A surface that mixes acidic loops, exposed backbone and small nonpolar patches poses a chemical problem: a binder must cover the nonpolar groups without stranding the polar ones or crowding like charges. The target here, a bacterial DUF2190 domain-containing protein, presented such a surface to two helices of a 76-residue minibinder.

Target sequence: MLRILGGADIVEGFDSTEALEPGTVVVIDAINAGELIASSEAYDRKVAGIVSGANGVNPGLHLGQDGVLDGEFPVAMSGRVWVKASTENGAIAPGDLLTTAALAGHAMRATDDARANGAVIGKAMSALDADAGLVLVLVNLQ

Starting binder sequence: NKEKSIIRAIRIYLIMIKENMKKMKKKFKELFEAIKSGDSKSAKKIKKFIKAIIRNIEQDIDIIERLYDKLKAILQ

Modelled complex:
């Protein structure tokens, strides 16, 4: 039986060529095998998760072995985590599907089902009507 | 309440800038030690990380400016 004692997400450590902020949407680095970088395109099918730790919420469960397949940045691939989000594709409401935004490291509301296939981060659990901010997301990479 | 939502968002990005500045201070200390010890590989990697931290701060400032412009427009 596993217990989540801190936060509400499950993370693994990844390395990056970038200094990833908490809440950053990350994608698979096409150049550096096994690493992640901040998202930079809307509907990016390389989306891999969200850097944990935003809004003062520490990671809940860490997977991995110290010194083996463990990296600097805790990346959430499931559970609940705060994500940097943009309203570039409209205000975000609870229940909205989220994808990568053009604004680097941010999520946005997904409205194009064909483009969203393989680029889904999860579902919003909170709202955002400011240009940018944090949204609580139920992570479900698809 | 849009005004409150924008102020909250501004605070979030200000906190990110503060945390990035803390990380930059640590990285400068690490850079100094790498230079002092002649470890040019580590120094090069640390310089790249400092540049990435600066880019984060620049983006956070740009976002705050957009949020501020929106807040100003609401208050007219």
């Amino acid at each position: 039986m596993l217990r989540i004692l801190g936060g509400a997400d499950i993370v693994e450590g990844f390395d990056s060529t970038e200094a990833l902020e908490p809440g950053t949407v990350v994608v698979i680095d096409a150049i550096n095998a096994g690493e992640l970088i901040a998202s930079s395109e809307a509907y990016d099918r390389k989306v891999a998760g969200i850097v944990s730790g935003a809004n003062g919420v520490n990671p809940g469960l860490h997977l991995g072995q110290d010194g083996v397949l463990d990296g600097e940045f805790p990346v959430a691939m499931s559970g609940r985590v705060w994500v940097k989000a943009s309203t570039e594709n409209g205000a975000i409401a609870p229940g909205d599907l989220l994808t990568t935004a053009a604004l680097a490291g941010h999520a946005m509301r997904a409205t194009d089902d064909a483009r969203a296939n393989g680029a889904v981060i999860g579902k919003a659990m909170s709202a955002l009507d400011a240009d940018a901010g944090l949204v609580l997301v139920l992570v479900n990479l698809q | 309440n849009k005004e409150k939502s924008i102020i909250r968002a501004i605070r979030i990005y200000l906190i990110m800038i503060k945390e990035n500045m803390k990380k930059m201070k640590k990285k400068f200390k690490e850079l100094f030690e790498a230079i002092k010890s002649g470890d040019s590989k580590s120094a090069k990697k640390i310089k790249k990380f400092i540049k990435a931290i600066i880019r984060n701060i620049e983006q956070d400032i740009d976002i705050i400016e957009r949020l501020y412009d929106k807040l100003k427009a609401i208050l007219q």

All structures and effects on binding were computed, not measured. Each step made replacements in the current lead, initially the starting binder.

## Step 1: Ser5Ala, Tyr13Gln, Lys70Ala

Binder Ser5 had hydrogen-bonded to target Asp129, and Lys70 had formed a salt bridge with target Asp131. Tyr13 had lain against target Ala132 and Gly133, hydrogen-bonding to His106 and the Gly133 backbone. By prediction, the variant should bind far less tightly than the current lead, and it was discarded. No reliable placement emerged, perhaps because several anchors were removed at once.

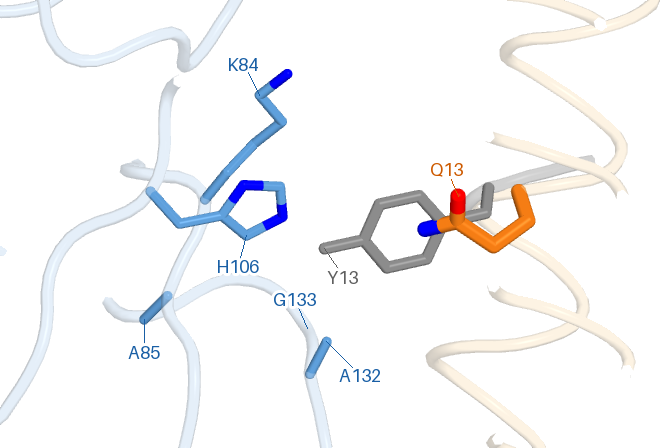
Tyr13Gln laid onto the earlier pose, with the old side chain gray, the new one orange, and target residues including His106, Ala132 and Gly133 blue. Here and below, any dashes link polar atoms that lie close in one sampled model; only those that persist from model to model count as bonds in the text.

## Step 2: Met16His, Asn56Lys, Arg66Leu

Met16 had rested on target Glu21 and Lys84, Asn56 had met target Glu21 and hydrogen-bonded to the Ala19 backbone, and Arg66 had grazed target Leu103 and Asp131. The replacements were expected to weaken binding greatly and were dropped. The modelled complex was too uncertain to reveal new contacts or a cause.

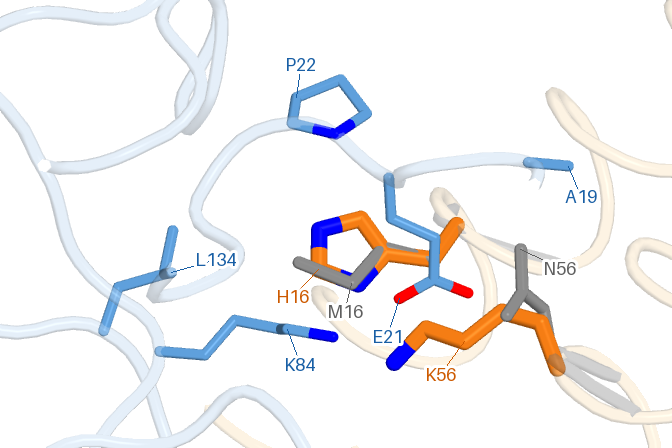
Met16His and Asn56Lys laid onto the earlier pose, near target Ala19, Glu21 and Lys84.

## Step 3: Ser5Glu, Phe49Lys

Ser5, on helix 1, had hydrogen-bonded to target Asp129, while Phe49, on helix 2, had covered target Ala19. The predicted interface was better than that of the current lead, and the variant took its place.

Glu5 lay along target Leu128, Asp129 and Ala130, hydrogen-bonding to the backbone of the latter two. Lys49 bonded to the backbone of target Ser16 and Glu18 and formed a salt bridge with Glu72, while binder Lys2 paired with target Asp129. Lysine plausibly suited this acidic region better than phenylalanine, although either replacement could have supplied the gain.

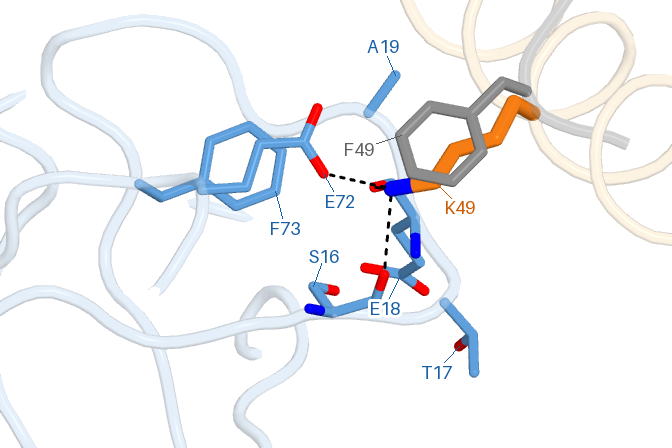
Phe49Lys beside target Ser16, Glu18, Ala19 and Glu72.

## Step 4: Tyr13Phe, Asn20Asp, Lys49Leu

Tyr13 and Asn20 had hydrogen-bonded to target His106 and Glu21, respectively, and Lys49 had engaged target Glu72 and nearby backbone. As modelled, the variant should bind far less tightly, so the current lead stood.

Phe13 still covered target Ala132 and Gly133, Leu49 met target Glu18, and Asp20 brought negative charge beside target Glu21. The probable cost was the combined loss of polar bonds, which the new side chains did not restore.

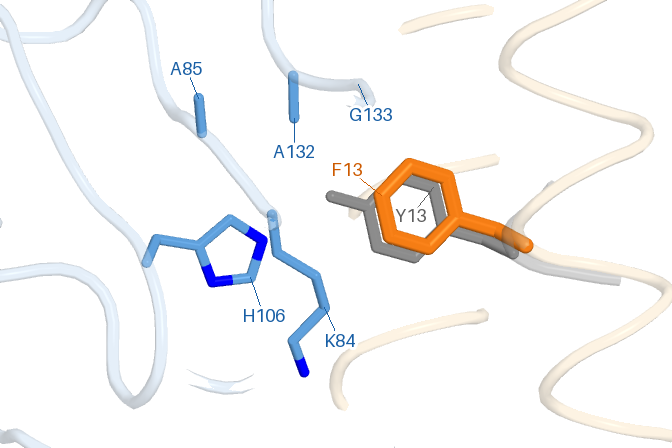
Tyr13Phe beside target His106, Ala132 and Gly133.

## Step 5: Glu5Thr, Asn20Asp

Glu5 had hydrogen-bonded to the backbone of target Asp129 and Ala130, and Asn20 to target Glu21. The pair was expected to leave binding about as it was and was not kept.

Thr5 only brushed its loop, Asp20 again faced target Glu21, and binder Lys49 gained contact with target Thr17. Unless opposing effects cancelled, Asp20 was tolerable, which pointed to position 13 or 49 as the trouble in step 4.

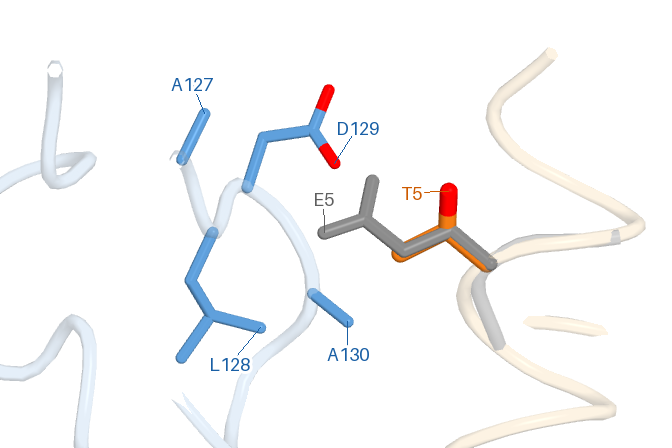
Glu5Thr beside target Leu128, Asp129 and Ala130.

## Step 6: Glu5Tyr, Ile12Val, Asp60Glu

Glu5 had held the target's Asp129 loop, Ile12 had touched target Leu134, and Asp60 had sat near the like charge of target Glu21. The computed interface was worse than that of the current lead, which was retained.

Tyr5 scarcely reached target Ala130, while Val12 and Glu60 kept their predecessors' neighbors. Binder Met16 and Asn56 lost their packing against target Glu21, so a looser central fit may have contributed.

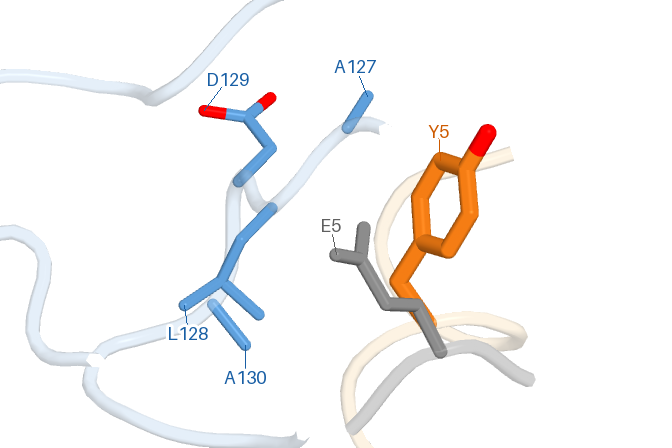
Glu5Tyr beside target Leu128, Asp129 and Ala130.

## Step 7: Ala9Asn, Lys23Phe, Ile53Ala

On helix 1, Ala9 had only grazed target Ala132 and Gly133, and Lys23 target Leu20. On helix 2, Ile53 had rested on target Ala19. By prediction, the variant should bind more tightly, and it became the current lead.

Asn9 packed against target Ala132 and Gly133 and hydrogen-bonded to the Ala132 backbone. Phe23 covered target Ala19 and Phe73, possibly using room left by the small Ala53. Binder Lys27 gained a salt bridge to target Glu72, although Lys49 lost its backbone bonds and Lys2 its salt bridge. Together, the replacements appeared to put two nearly idle positions to work.

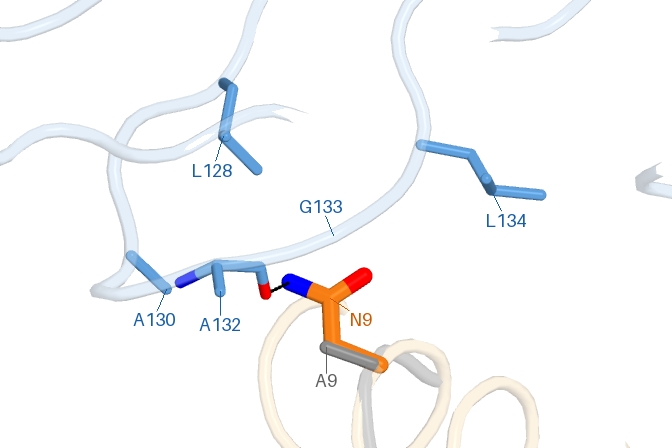
Ala9Asn beside target Ala132, Gly133 and Leu134.

## Step 8: Glu5Gln, Asn9Thr, Arg66Lys

Glu5 and Asn9 had bonded to target backbone at Asp129, Ala130 and Ala132, and Arg66 had by now formed a salt bridge with target Asp131. The replacements were expected to weaken binding greatly and were discarded.

Gln5 and Lys66 made no lasting contact, and Thr9 only skimmed target Ala132 and Gly133. Binder Lys70 took over the salt bridge, apparently without offsetting the losses. Chemically similar side chains can differ considerably in reach and geometry.

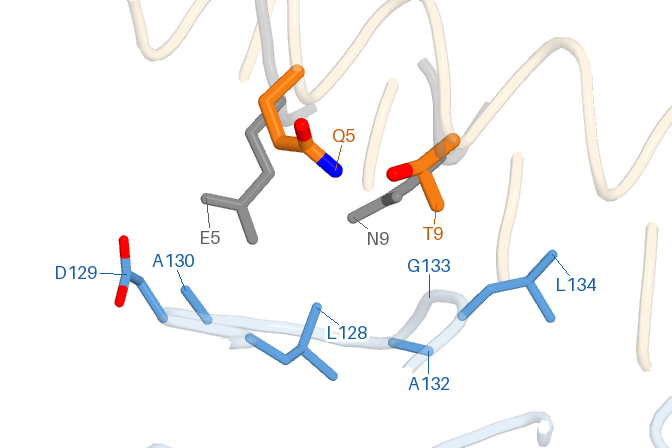
Asn9Thr and Glu5Gln beside target Asp129, Ala130, Ala132 and Gly133.

## Step 9: Ala52Phe, Gln59Asp

On helix 2, Ala52 had touched target Glu18, while Gln59 had met target Leu103 and hydrogen-bonded to the Ala104 backbone. The predicted interface was about equal to that of the current lead, which stayed.

Phe52 spread over target Glu18 and Ala19, whereas Asp59 disengaged. Added packing may have balanced the lost bond, or neither mattered much.

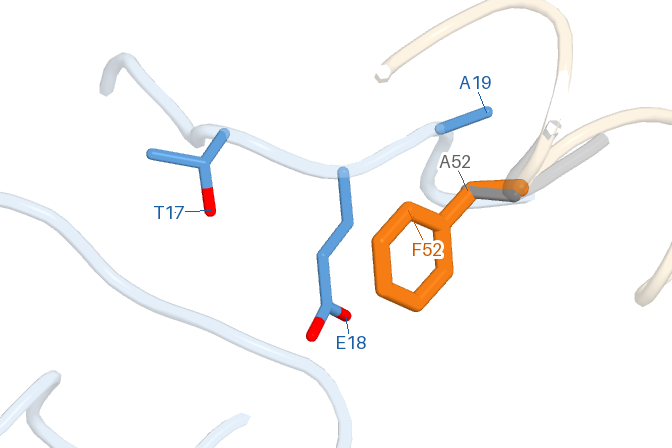
Ala52Phe beside target Thr17, Glu18 and Ala19.

## Step 10: Asn9Gln, Lys49Trp

Asn9 had fitted against target Ala132 and Gly133, and Lys49 had touched target Thr17 and paired with Glu72. As modelled, the variant should bind less tightly, and it was set aside.

Gln9 bonded to the backbone of target Ala130 and Ala132, but binder Glu5 lost its own backbone bonds. Trp49 covered target Thr17 and Glu18 and bonded to the Ser16 backbone. These gains seemingly did not repay the missing salt bridge and the rearranged loop contacts.

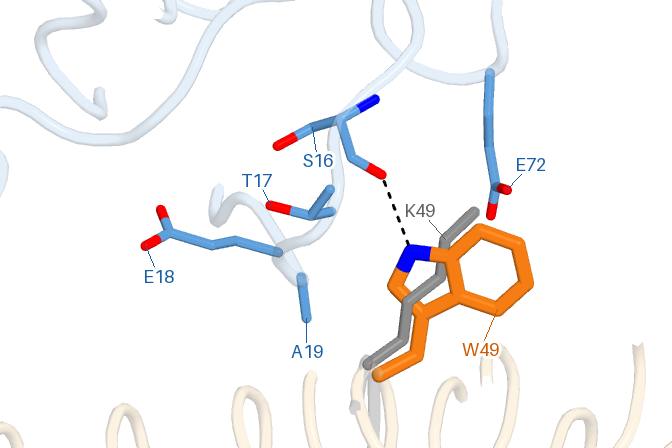
Lys49Trp beside target Ser16, Thr17, Glu18 and Glu72.

## Step 11: Ala52Phe, Ala53Gly, Arg66Ile

Ala52 had met target Glu18, Ala53 had brushed target Ala19, and Arg66 had paired with target Asp131. The replacements were expected to leave binding essentially unchanged and were not carried forward.

Phe52 again extended to target Ala19, and Gly53 remained marginal. Ile66 preserved packing against target Asp131 while binder Lys70 supplied the salt bridge, so the two may have shared arginine's former job.

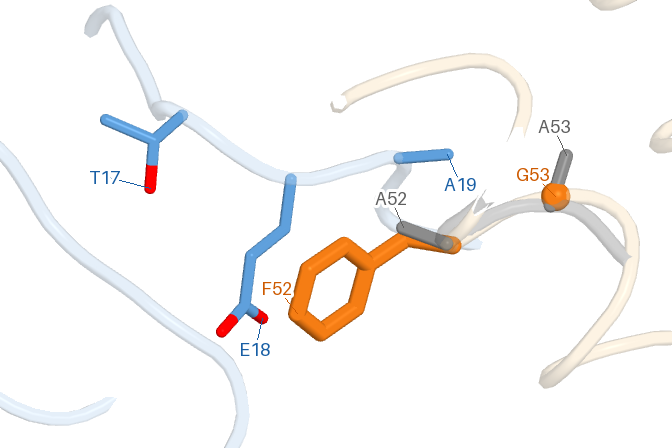
Ala52Phe and Ala53Gly beside target Thr17, Glu18 and Ala19.

## Step 12: Tyr13Arg, Glu19Leu, Arg66Gly

Tyr13 had engaged target His106, Ala132 and Gly133, and Arg66 target Asp131, whereas binder Glu19 had lacked a consistent partner. The computed interface was far worse than that of the current lead, and the variant was dropped.

It could not be placed with confidence. Arginine may have fitted the tyrosine site poorly, and glycine can destabilize a helix, but neither effect was isolated.

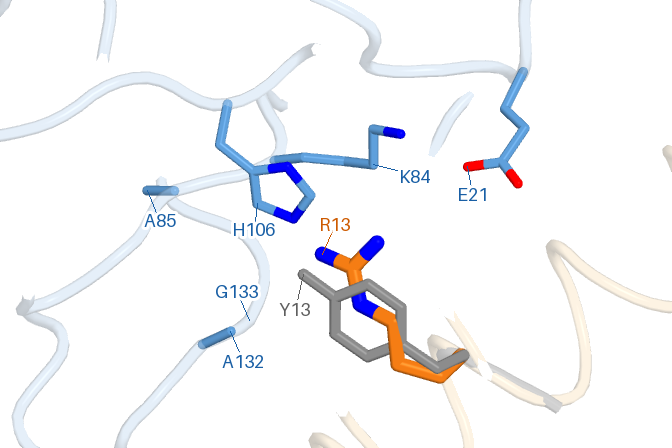
Tyr13Arg laid onto the earlier pose, near target Lys84, His106 and Gly133.

## Step 13: Met16Gln, Lys49Asn, Asp60Arg

Met16 had nestled among target Glu21, Pro22 and Lys84, Lys49 had paired with target Glu72, and Asp60 had faced target Glu21. By prediction, the variant should bind far less tightly, so the current lead remained.

Its position on the target was unresolved. Any benefit from reversing the charge at position 60 may have been outweighed by arginine's bulk or by the loss of methionine and lysine.

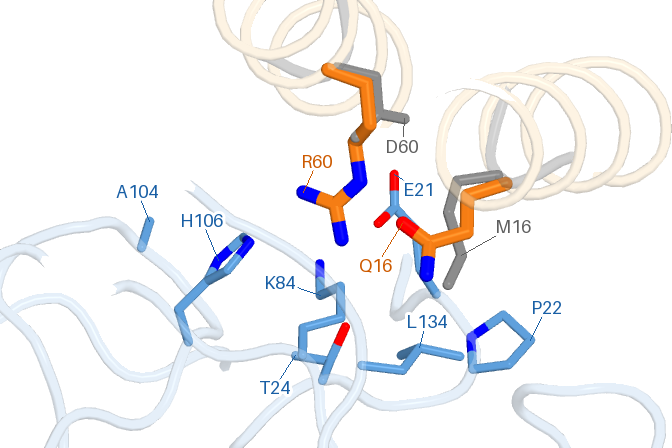
Met16Gln and Asp60Arg laid onto the earlier pose, near target Glu21, Pro22 and Lys84.

## Step 14: Arg66Gln, Leu67Ile

Late in helix 2, Arg66 had packed and paired with target Asp131, while Leu67 had skimmed the same loop. The replacements were expected to weaken binding and were not kept.

Gln66 lost contact, although binder Ile67 and Lys70 both reached target Asp131. Glu5 lost its bond to target Ala130, and Asn9 its contact with target Gly133, suggesting that the disturbance spread to helix 1.

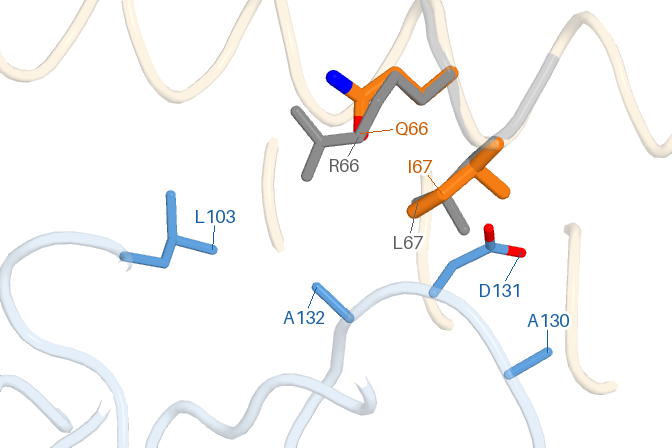
Leu67Ile and Arg66Gln beside target Leu103, Ala130, Asp131 and Ala132.

## Step 15: Lys27Ile, Asn56Phe, Arg66Ala

Lys27 and Arg66 had formed salt bridges with target Glu72 and Asp131, respectively, and Asn56 had bonded to the backbone of target Ala19. The predicted interface was worse than that of the current lead, which stood.

Phe56 found target Ala38 and Ala104, while Ile27 and Ala66 made little or no contact. The lost polar bonds probably outweighed both this packing and a new salt bridge from binder Arg55 to target Glu18.

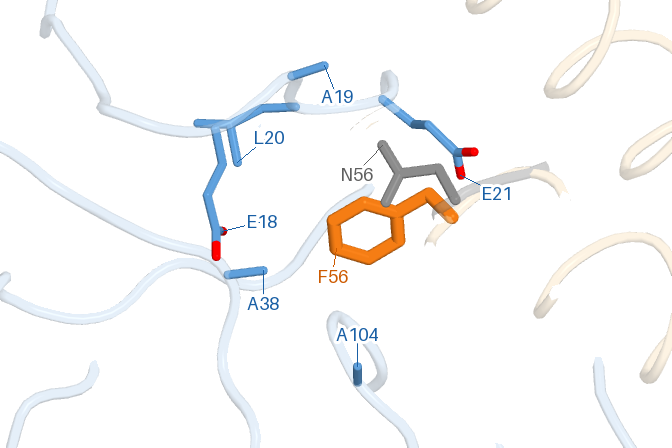
Asn56Phe beside target Ala19, Glu21, Ala38 and Ala104.

## Step 16: Tyr13Trp, Arg66Ala

Tyr13 had covered target Ala132 and Gly133 while bonding to His106, and Arg66 had held target Asp131. As modelled, the variant should bind far less tightly, and it was discarded.

Trp13 lay against target Lys84 and Gly133 without the His106 bond, Ala66 disengaged, and binder Glu5 lost its backbone bonds. The larger ring may have shifted helix 1, though losing arginine could also have contributed.

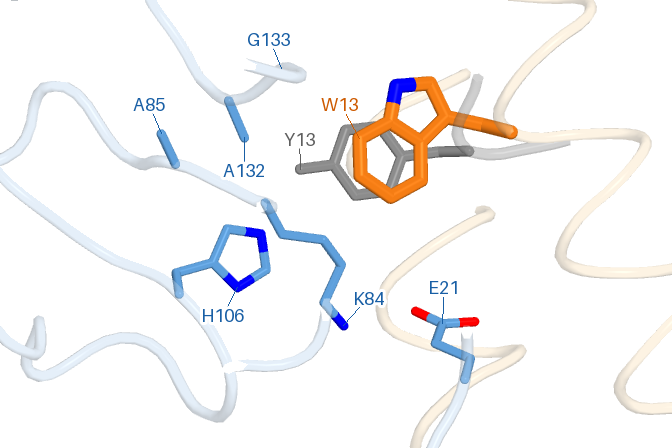
Tyr13Trp beside target Lys84, His106 and Gly133.

## Step 17: Glu5Lys, Lys27Ala, Leu67Val

Glu5 had bonded to loop backbone despite the like charge of target Asp129, Lys27 had paired with target Glu72, and Leu67 had grazed the target around Asp131. The replacements were expected to weaken binding greatly and were dropped.

Lys5 formed a salt bridge with target Asp129 and Val67 met target Asp131, but Ala27 found no partner. Binder Met16, Asn20 and Phe23 lost packing against target Pro22, Glu21 and Phe73, respectively. The new charge pair apparently could not compensate for loosening along helix 1.

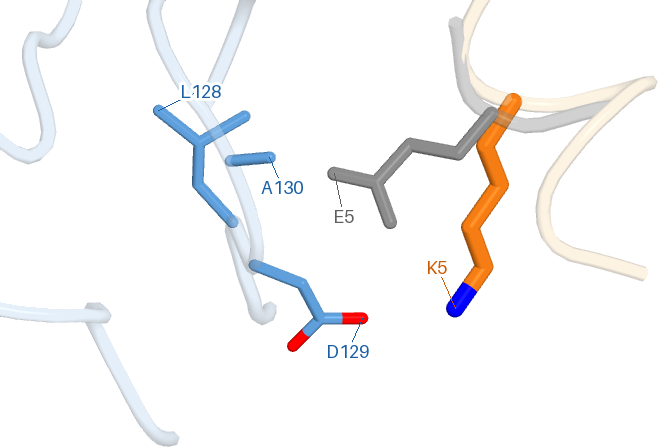
Glu5Lys beside target Leu128, Asp129 and Ala130.

## What the predictions favored

The best design came from step 7 and carried Ser5Glu, Ala9Asn, Lys23Phe, Phe49Lys and Ile53Ala. Its interface was modelled with confidence and predicted to be far better than the starting one.

Final binder sequence: NKEKEIIRNIRIYLIMIKENMKFMKKKFKELFEAIKSGDSKSAKKIKKKIKAAIRNIEQDIDIIERLYDKLKAILQ

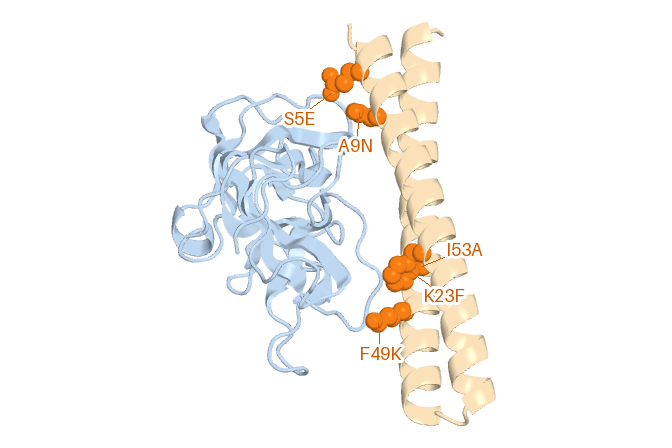
The whole final complex, with the target pale blue, the binder pale orange and side chains that differ from the start as orange spheres.

On helix 1, the predictions favored a tyrosine at position 13 that both packed and bonded to target His106, flanked by nonpolar Ile12 and Met16. Every variant replacing Tyr13 or Met16 fared far worse, though always with other replacements present. Also favored were a compact amide at position 9 for the backbone of target Ala132, and an aromatic ring at 23 over target Ala19 and Phe73, accompanied by a small residue at 53. Glutamate at 5 reached loop backbone, although threonine was tolerated in one combination.

Elsewhere, the predictions favored positive charge opposite the target's outlying acids: binder Lys27 and Lys49 at target Glu72, and binder Arg66, or Lys70 alongside Ile66, at target Asp131. An amide at 56 suited the backbone of target Ala19, while binder positions 20, 52 and 59 appeared more permissive. The predictions argued against exchanging well-placed polar groups for nonpolar bulk at 49 or 56, and against reversing a charge while giving up established contacts elsewhere.